Side-chain swaps in a nanobody against a PqqD family chaperone

The target was a lasso peptide biosynthesis PqqD family chaperone from Pseudomonas.

Target sequence: MSEITLSTHLSRVPDLIATEMDGDLVMMSIEKGQYFGIGGIGSRVWTLLETPMSIADLARIILQEYEVDEVTCQADLLTFAQDLLDHGVVRAS

Starting nanobody, numbered sequentially rather than by an antibody scheme: DVQLQASGGGSVQAGGSLRLSCVASQNILIFNTMGWYRQVPGSQRERVALIDFGRPEYAGSVEGRFTISRDNAKNSIYLQMNNLKPEDSAVYYCRAVAGRIYWGQGTQVTVSS

Predicted complex (target, then binder):
Amino acid sequence: MSEITLSTHLSRVPDLIATEMDGDLVMMSIEKGQYFGIGGIGSRVWTLLETPMSIADLARIILQEYEVDEVTCQADLLTFAQDLLDHGVVRAS
Amino acid sequence: DVQLQASGGGSVQAGGSLRLSCVASQNILIFNTMGWYRQVPGSQRERVALIDFGRPEYAGSVEGRFTISRDNAKNSIYLQMNNLKPEDSAVYYCRAVAGRIYWGQGTQVTVSS
């Protein structure tokens, strides 16, 4: 079990089934058969992951686009990234 | 799992106001969305308002009359409903998207003409 850090890169898992529901993105990992819903700022993070990106770079972009505290953004983004990993919708490198 | 507890519904005459509250059982990340939906019997639930860390979005039918707000310290969102109309009568549901989609219990809003 590796711990992710701000230097960890995330990429989308291939072959996800994704659909928009009521303005939220809902994804299903074919491998895990689990659903994961993303909305709001989380949807922007997903859009950015069209290309693999480090968590630090994701945070930097979010901080430029939204009025959020840097420490909170980084901490919450690490937690959010772990949720994505646990649901099999991204992978880490 | 997140549990959502909605409250504040009631009966009011047209033109009146009500304030709904929804409390989450645990902290919701800034990357997670919360909002209010409503449902009239026989219809699908419709989105009323979303809040994304201080950036509200509203259905056109309620814009200018309803205000959503979020208090992260209390894990809560609110819906201030002003100038209520009979067509606003519905069961109102709190919703959170935090990996899974969570729904609160409904709270009835009834607006009489």
């Amino acid at each position: 079990m590796s711990e992710i850090t701000l230097s960890t890169h995330l990429s989308r898992v291939p072959d996800l089934i994704a659909t928009e529901m009521d303005g939220d993105l809902v994804m299903m990992s074919i491998e895990k058969g689990q659903y994961f819903g993303i909305g709001g700022i989380g949807s922007r993070v997903w859009t950015l992951l069209e290309t693999p990106m480090s968590i630090a770079d994701l945070a930097r972009i979010i901080l430029q686009e939204y009025e959020v505290d840097e420490v909170t953004c980084q901490a919450d983004l690490l937690t959010f990234a772990q949720d994505l990993l646990d649901h099999g919708v991204v992978r880490a490198s | 799992d997140v549990q959502l507890q909605a409250s504040g519904g009631g009966s009011v005459q047209a033109g009146g106001s009500l304030r709904l509250s929804c409390v989450a059982s645990q902290n919701i990340l800034i990357f997670n969305t919360m909002g209010w939906y409503r449902q009239v019997p026989g219809s699908q639930r419709e989105r009323v308002a979303l809040i994304d860390f201080g950036r509200p979005e509203y259905a056109g039918s309620v814009e200018g009359r309803f205000t959503i707000s979020r208090d992260n310290a209390k894990n809560s969102i609110y819906l201030q409903m002003n100038n209520l109309k009979p067509e606003d009568s519905a069961v109102y549901y709190c919703r959170a998207v935090a990996g899974r989609i969570y729904w609160g219990q409904g709270t009835q809003v009834t607006v009489s003409s």

All structures, and all gains, losses and ties in binding, were computed rather than measured.

In step 1, a nanobody carrying Phe31 to His, Arg95 to Lys and Gly99 to Lys was compared with the starting design, and its predicted binding was inferior. Phe31, in CDR1, had sat among target Ile41, Val45, Ile62, Leu77 and Phe80, a hydrophobic pocket probably ill suited to the more polar histidine. The variant could not be placed reliably, and the starting design remained the template, the best design so far.

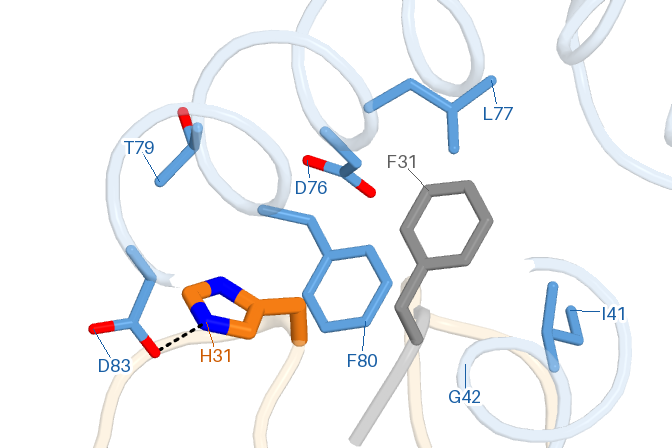
Phe31 to His near target Ile41, Leu77 and Phe80, with the old side chain gray, the new one orange and target residues blue. In every panel, a dashed line is a polar contact in that particular model; some don't hold up in repeat predictions, and the text doesn't count them.

In step 2, Leu29 to Ile, Arg55 to Lys and Arg95 to Lys seemed to help predicted binding. Ile29 still lay against target Asp76, Thr79 and Phe80, Lys95 preserved the salt bridge to target Asp24, and position 55 lost its contact with target Tyr66. These contacts did not explain the gain. All three swaps entered the template.

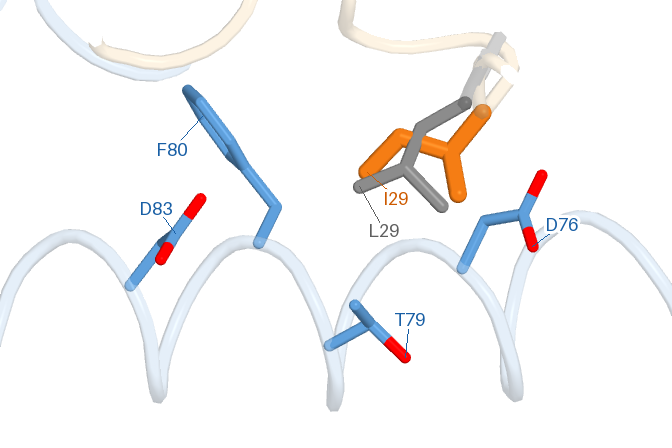
Leu29 to Ile beside target Asp76, Thr79 and Phe80.

The step 3 variant, with Phe53 to Tyr, Gly54 to Arg and Gly99 to Leu, was expected to bind more tightly than the template. In CDR3, Leu99 kept the backbone hydrogen bond to target Gly37 and added packing against target Ile38, Phe80, Asp83, Leu84 and His87. In CDR2, Tyr53 retained contact with target Ile41 and Val68, while Arg54 found no stable partner. Leucine plausibly helped by covering a partly hydrophobic patch, although its effect was not isolated. All three swaps were kept.

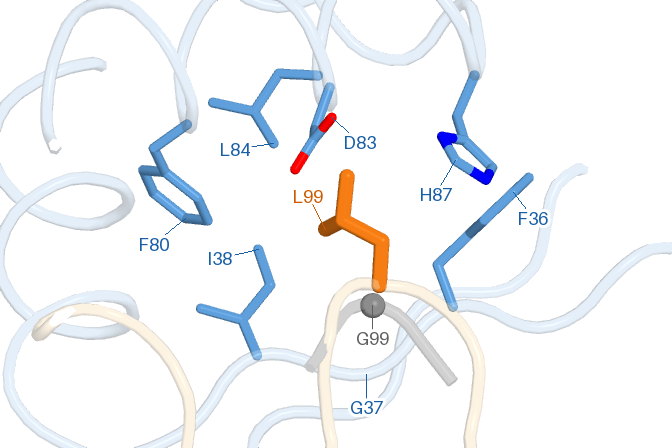
Gly99 to Leu among target Gly37, Ile38, Leu84 and His87.

In step 4, Ile29 to Met and Ala98 to Ile shifted predicted binding unfavorably. Met29 met the same target residues as isoleucine, and Ile98, like alanine, only grazed target Gly37. The contacts offered no clear cause, and the template was unchanged.

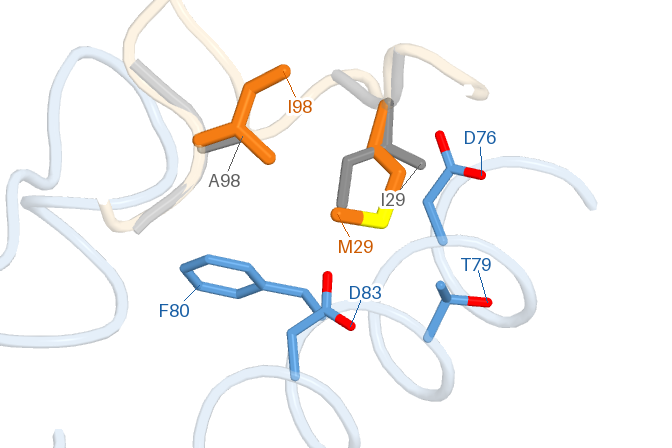
Ile29 to Met and Ala98 to Ile, with target Asp76, Thr79 and Phe80.

Step 5 set Val97 to Ala and Arg100 to Met against the template, and computed binding was about the same. Ala97 gave up valine's packing against target Gly37 and Ile38. Met100 settled against target Phe36 and His87, where arginine had made only glancing contact, and binder Leu99 also reached target Phe36. Loss and gain may have cancelled, and neither swap was kept.

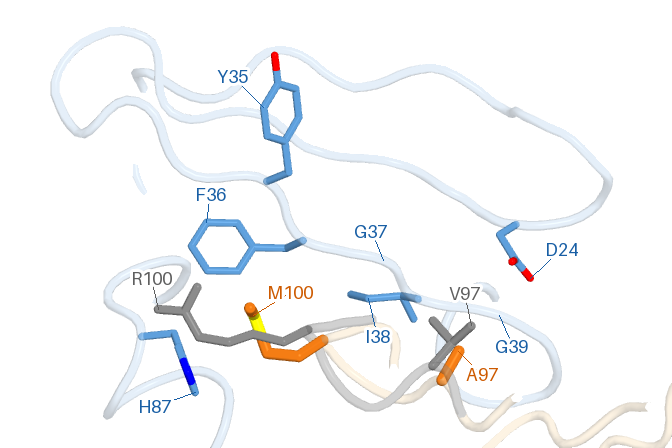
Val97 to Ala and Arg100 to Met, with target Phe36, Gly37, Ile38 and His87.

In step 6, Phe31 to Ile and Arg54 to Gln appeared to hurt predicted binding severely. Ile31 still touched target Ile41, Gly42 and Phe80 but no longer reached Val45, Ile62, Asp76 or Leu77. Binder position 54 had no lasting contact before or after, so an underfilled pocket was the likelier cause. Both swaps were dropped.

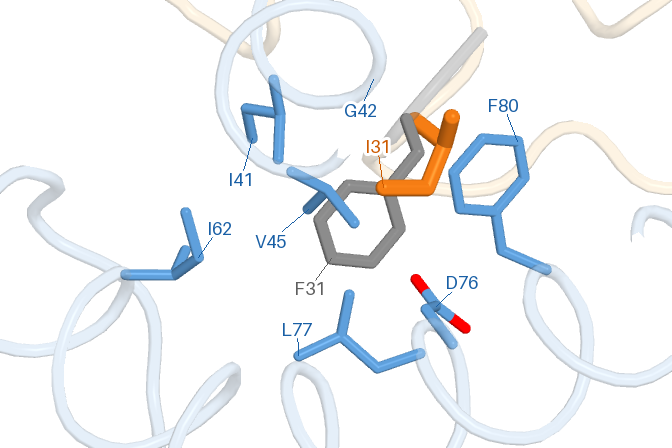
Phe31 to Ile among target Ile41, Val45, Ile62, Leu77 and Phe80.

The step 7 variant, with Ile30 to His and Asp52 to Asn, was expected to bind far less tightly than the template. Ile30 had rested against target Val68, Cys73 and Asp76, and Asp52 against target Gly40. Histidine may have suited that partly nonpolar surface poorly, or the aspartate's charge may have mattered, but no dependable pose emerged. The template stood.

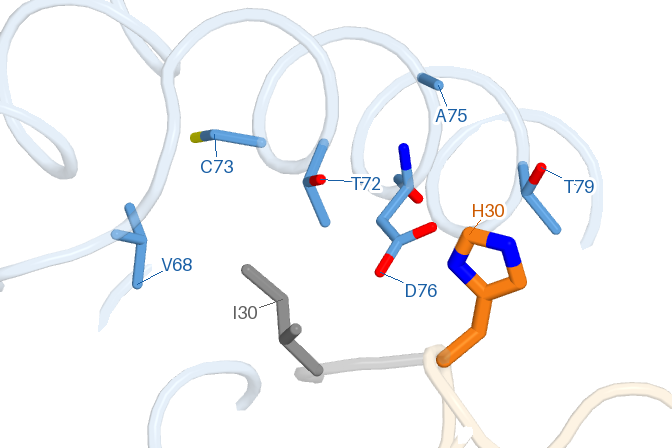
Ile30 to His, overlaid on the earlier design's pose, near target Val68, Cys73 and Asp76.

In step 8, Asp52 to Tyr, Lys95 to Asn and Leu99 to Asn shifted predicted binding sharply downward. The variant's position on the target was uncertain. Asparagine could not reproduce the salt bridges from Lys95 to target Asp22 and Asp24, and probably replaced leucine's hydrophobic packing poorly, while tyrosine may have crowded target Gly40. None was retained.

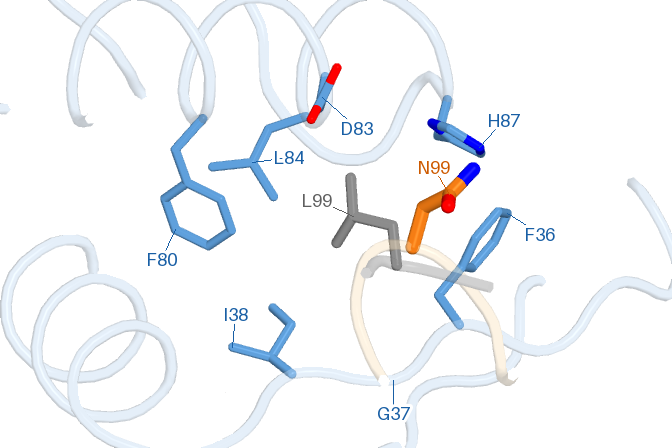
Leu99 to Asn near target Ile38, Phe80, Leu84 and His87.

Step 9 compared Asp52 to Ala and Leu99 to Arg with the template, and modelled binding was far inferior. Again there was no trustworthy pose. Arginine would bring a charge to where leucine had covered target Ile38 and Leu84, and alanine removed a carboxylate near target Gly40. Either could have been costly, and both were discarded.

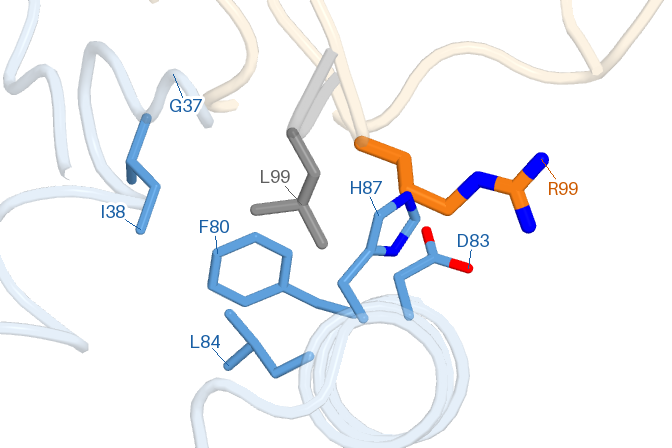
Leu99 to Arg near target Ile38, Asp83 and Leu84.

In step 10, Thr33 to Leu and Lys95 to Arg appeared to improve predicted binding. Leu33 stayed against target Gly39 but lost threonine's hydrogen bond to the target Gly40 backbone. Arg95 paired only with target Asp24, whereas lysine had also reached Asp22, and the binder's framework Tyr37 lost its hydrogen bond to target Asp22. The benefit was not evident from these contacts. Both swaps joined the template.

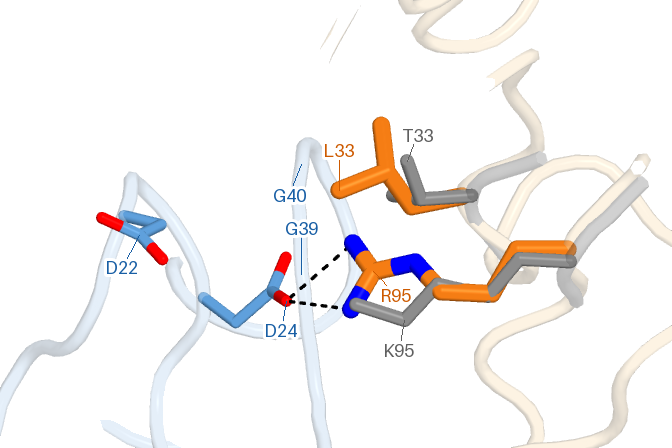
Thr33 to Leu and Lys95 to Arg, with target Asp22, Asp24, Gly39 and Gly40.

The step 11 variant, with Ile30 to Phe, Ala98 to Arg and Leu99 to Ser, was predicted to bind much more weakly than the template. Phe30 gained contacts with target Ile41, Ile62, Tyr66 and Val68, Arg98 formed a salt bridge with target Asp83, and Ser99 hydrogen-bonded to target His87. However, leucine's packing against target Ile38 and Leu84 disappeared, while binder Phe31 and Tyr53 lost target Gly42 and Val68, respectively. The lost packing may have outweighed the additions, and the variant was set aside.

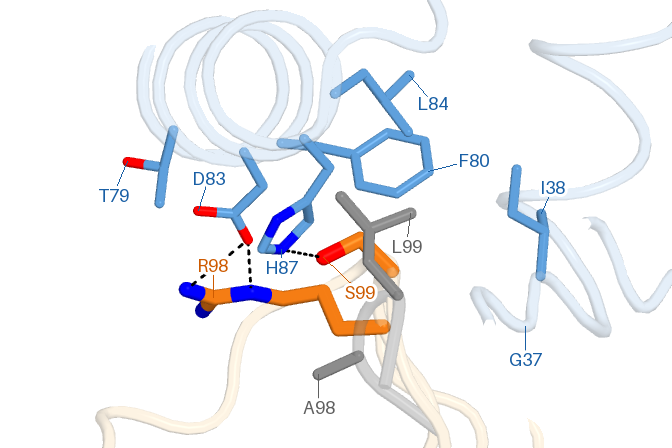
Leu99 to Ser and Ala98 to Arg, with target Ile38, Asp83, Leu84 and His87.

In step 12, placing Ile30 to Leu, Phe31 to Tyr and Tyr53 to Trp in the template greatly lowered predicted binding. No reliable complex was obtained. Burying a hydroxyl near target Val45 and Leu77 may have been unfavorable, though the other swaps could have disturbed contacts with target Asp76 and Val68. None was carried forward.

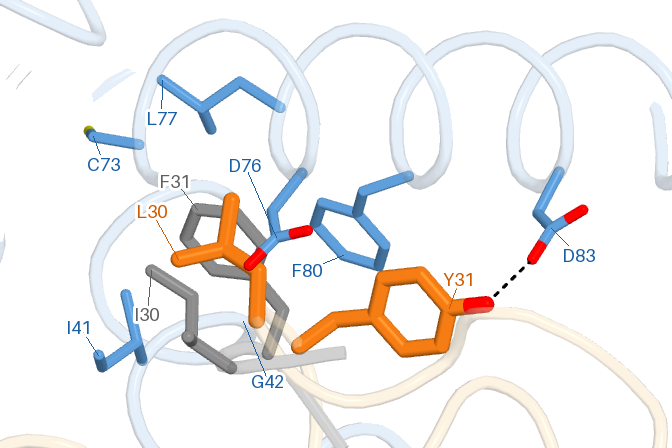
Phe31 to Tyr and Ile30 to Leu, with target Ile41, Asp76, Leu77 and Phe80.

Step 13 tested Ile30 to Tyr and Phe31 to Asp against the template, and computed binding was far poorer. The new contacts were unresolved, but aspartate would put a small, charged group in the hydrophobic pocket, close to the like charge of target Asp76. The template was retained.

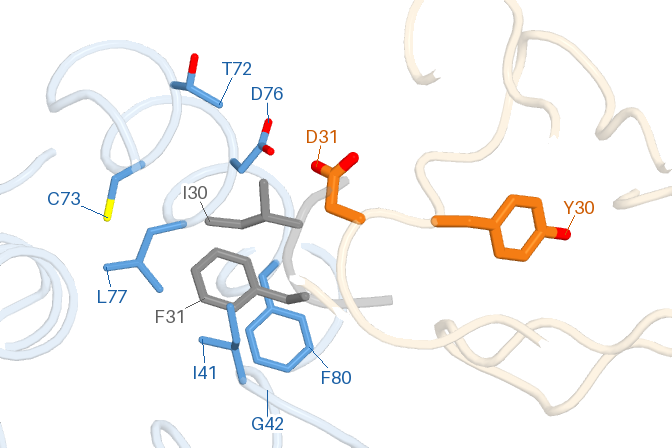
Phe31 to Asp and Ile30 to Tyr, overlaid on the earlier design's pose, with target Ile41, Asp76 and Phe80.

In step 14, Phe31 to Trp and Arg95 to Tyr seemed to damage predicted binding badly. The model settled on no convincing arrangement. Tryptophan may have been too large for the pocket, and tyrosine could not maintain the salt bridge to target Asp24. Both were rejected.

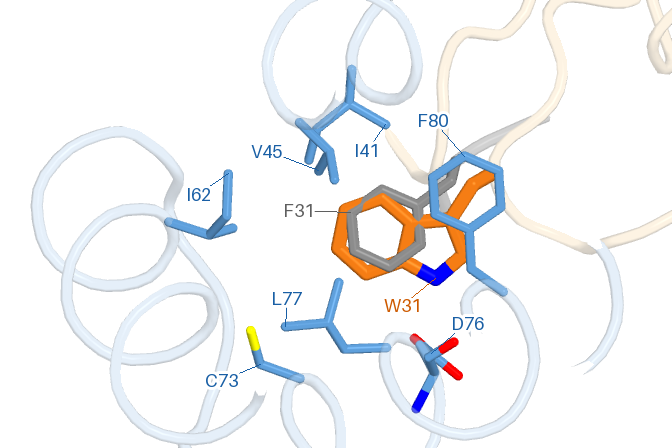
Phe31 to Trp among target Ile41, Val45, Ile62, Leu77 and Phe80.

The step 15 variant, with Ile30 to Pro and Arg100 to Gln, was expected to bind more tightly than the template. Pro30 still touched target Asp76 but, lacking an amide hydrogen, lost the backbone hydrogen bond to it. Gln100, like arginine, only brushed the target. Elsewhere, binder Asp52 and Tyr53 gained packing against target Tyr66, with Asp52 also hydrogen-bonding to it, while binder Ile29 and Phe31 lost target Asp76 and Gly42, respectively. Proline may have stiffened CDR1 and adjusted the fit, but neither swap was tested alone. Both were adopted.

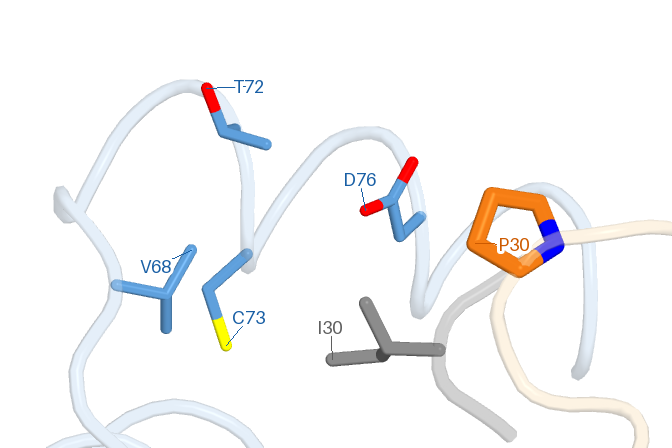
Ile30 to Pro near target Val68, Thr72, Cys73 and Asp76.

In step 16, Ile29 to Asn, Arg54 to Gly and Leu99 to Gly moved predicted binding downward. Asn29 only skimmed target Thr79 and Phe80, where isoleucine had packed, and Gly54 lost arginine's contact with target Val68. Gly99 held the backbone hydrogen bond to target Gly37 but left target Phe36, Asp83, Leu84 and His87 uncovered. Reduced packing was the probable cause, and the swaps were dropped.

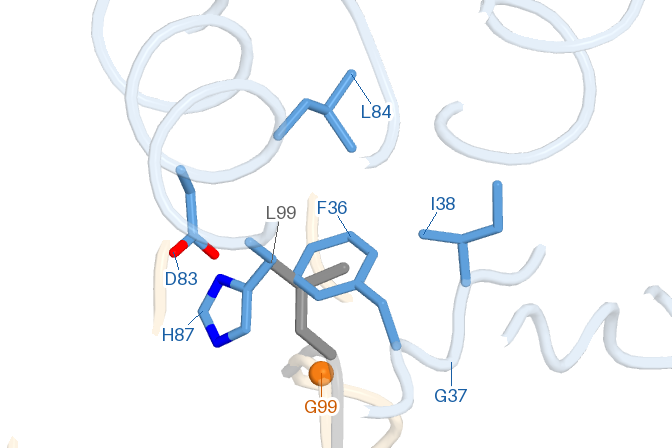
Leu99 to Gly near target Phe36, Gly37, Leu84 and His87.

The best design was the template from step 15, predicted to bind far better than the start, with a confidently modelled interface. It differed from the start by Ile29, Pro30, Leu33, Tyr53, Arg54, Lys55, Leu99 and Gln100.

Final sequence: DVQLQASGGGSVQAGGSLRLSCVASQNIIPFNLMGWYRQVPGSQRERVALIDYRKPEYAGSVEGRFTISRDNAKNSIYLQMNNLKPEDSAVYYCRAVALQIYWGQGTQVTVSS

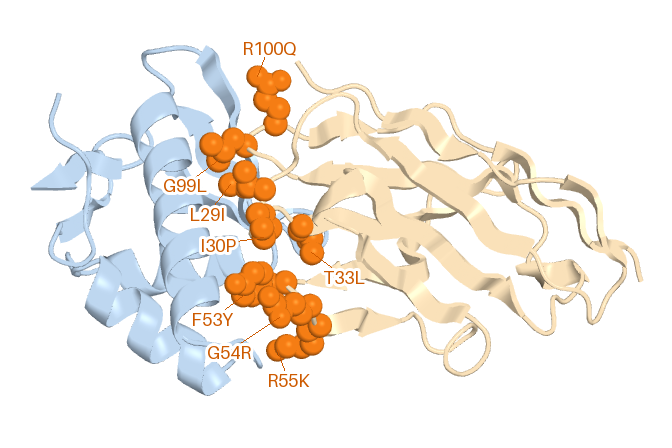
The final complex, with the target pale blue, the binder pale orange and side chains differing from the start as orange spheres.

Overall, the predictions favored phenylalanine at binder position 31, filling the pocket formed by target Ile41, Val45, Leu77 and Phe80, and leucine at 99, covering target Leu84 and His87 while its backbone paired with target Gly37. They also favored a positive residue at 95, arginine or lysine, opposite target Asp24. Around these, the preferred binder had Asp52 and Tyr53 against target Tyr66 and nonpolar side chains at 29, 30, 33 and 97. Although swaps were always made in groups, the predictions argued against smaller, larger or more polar replacements for Phe31, polar residues or glycine at 99, a neutral residue at 95, and replacing Asp52.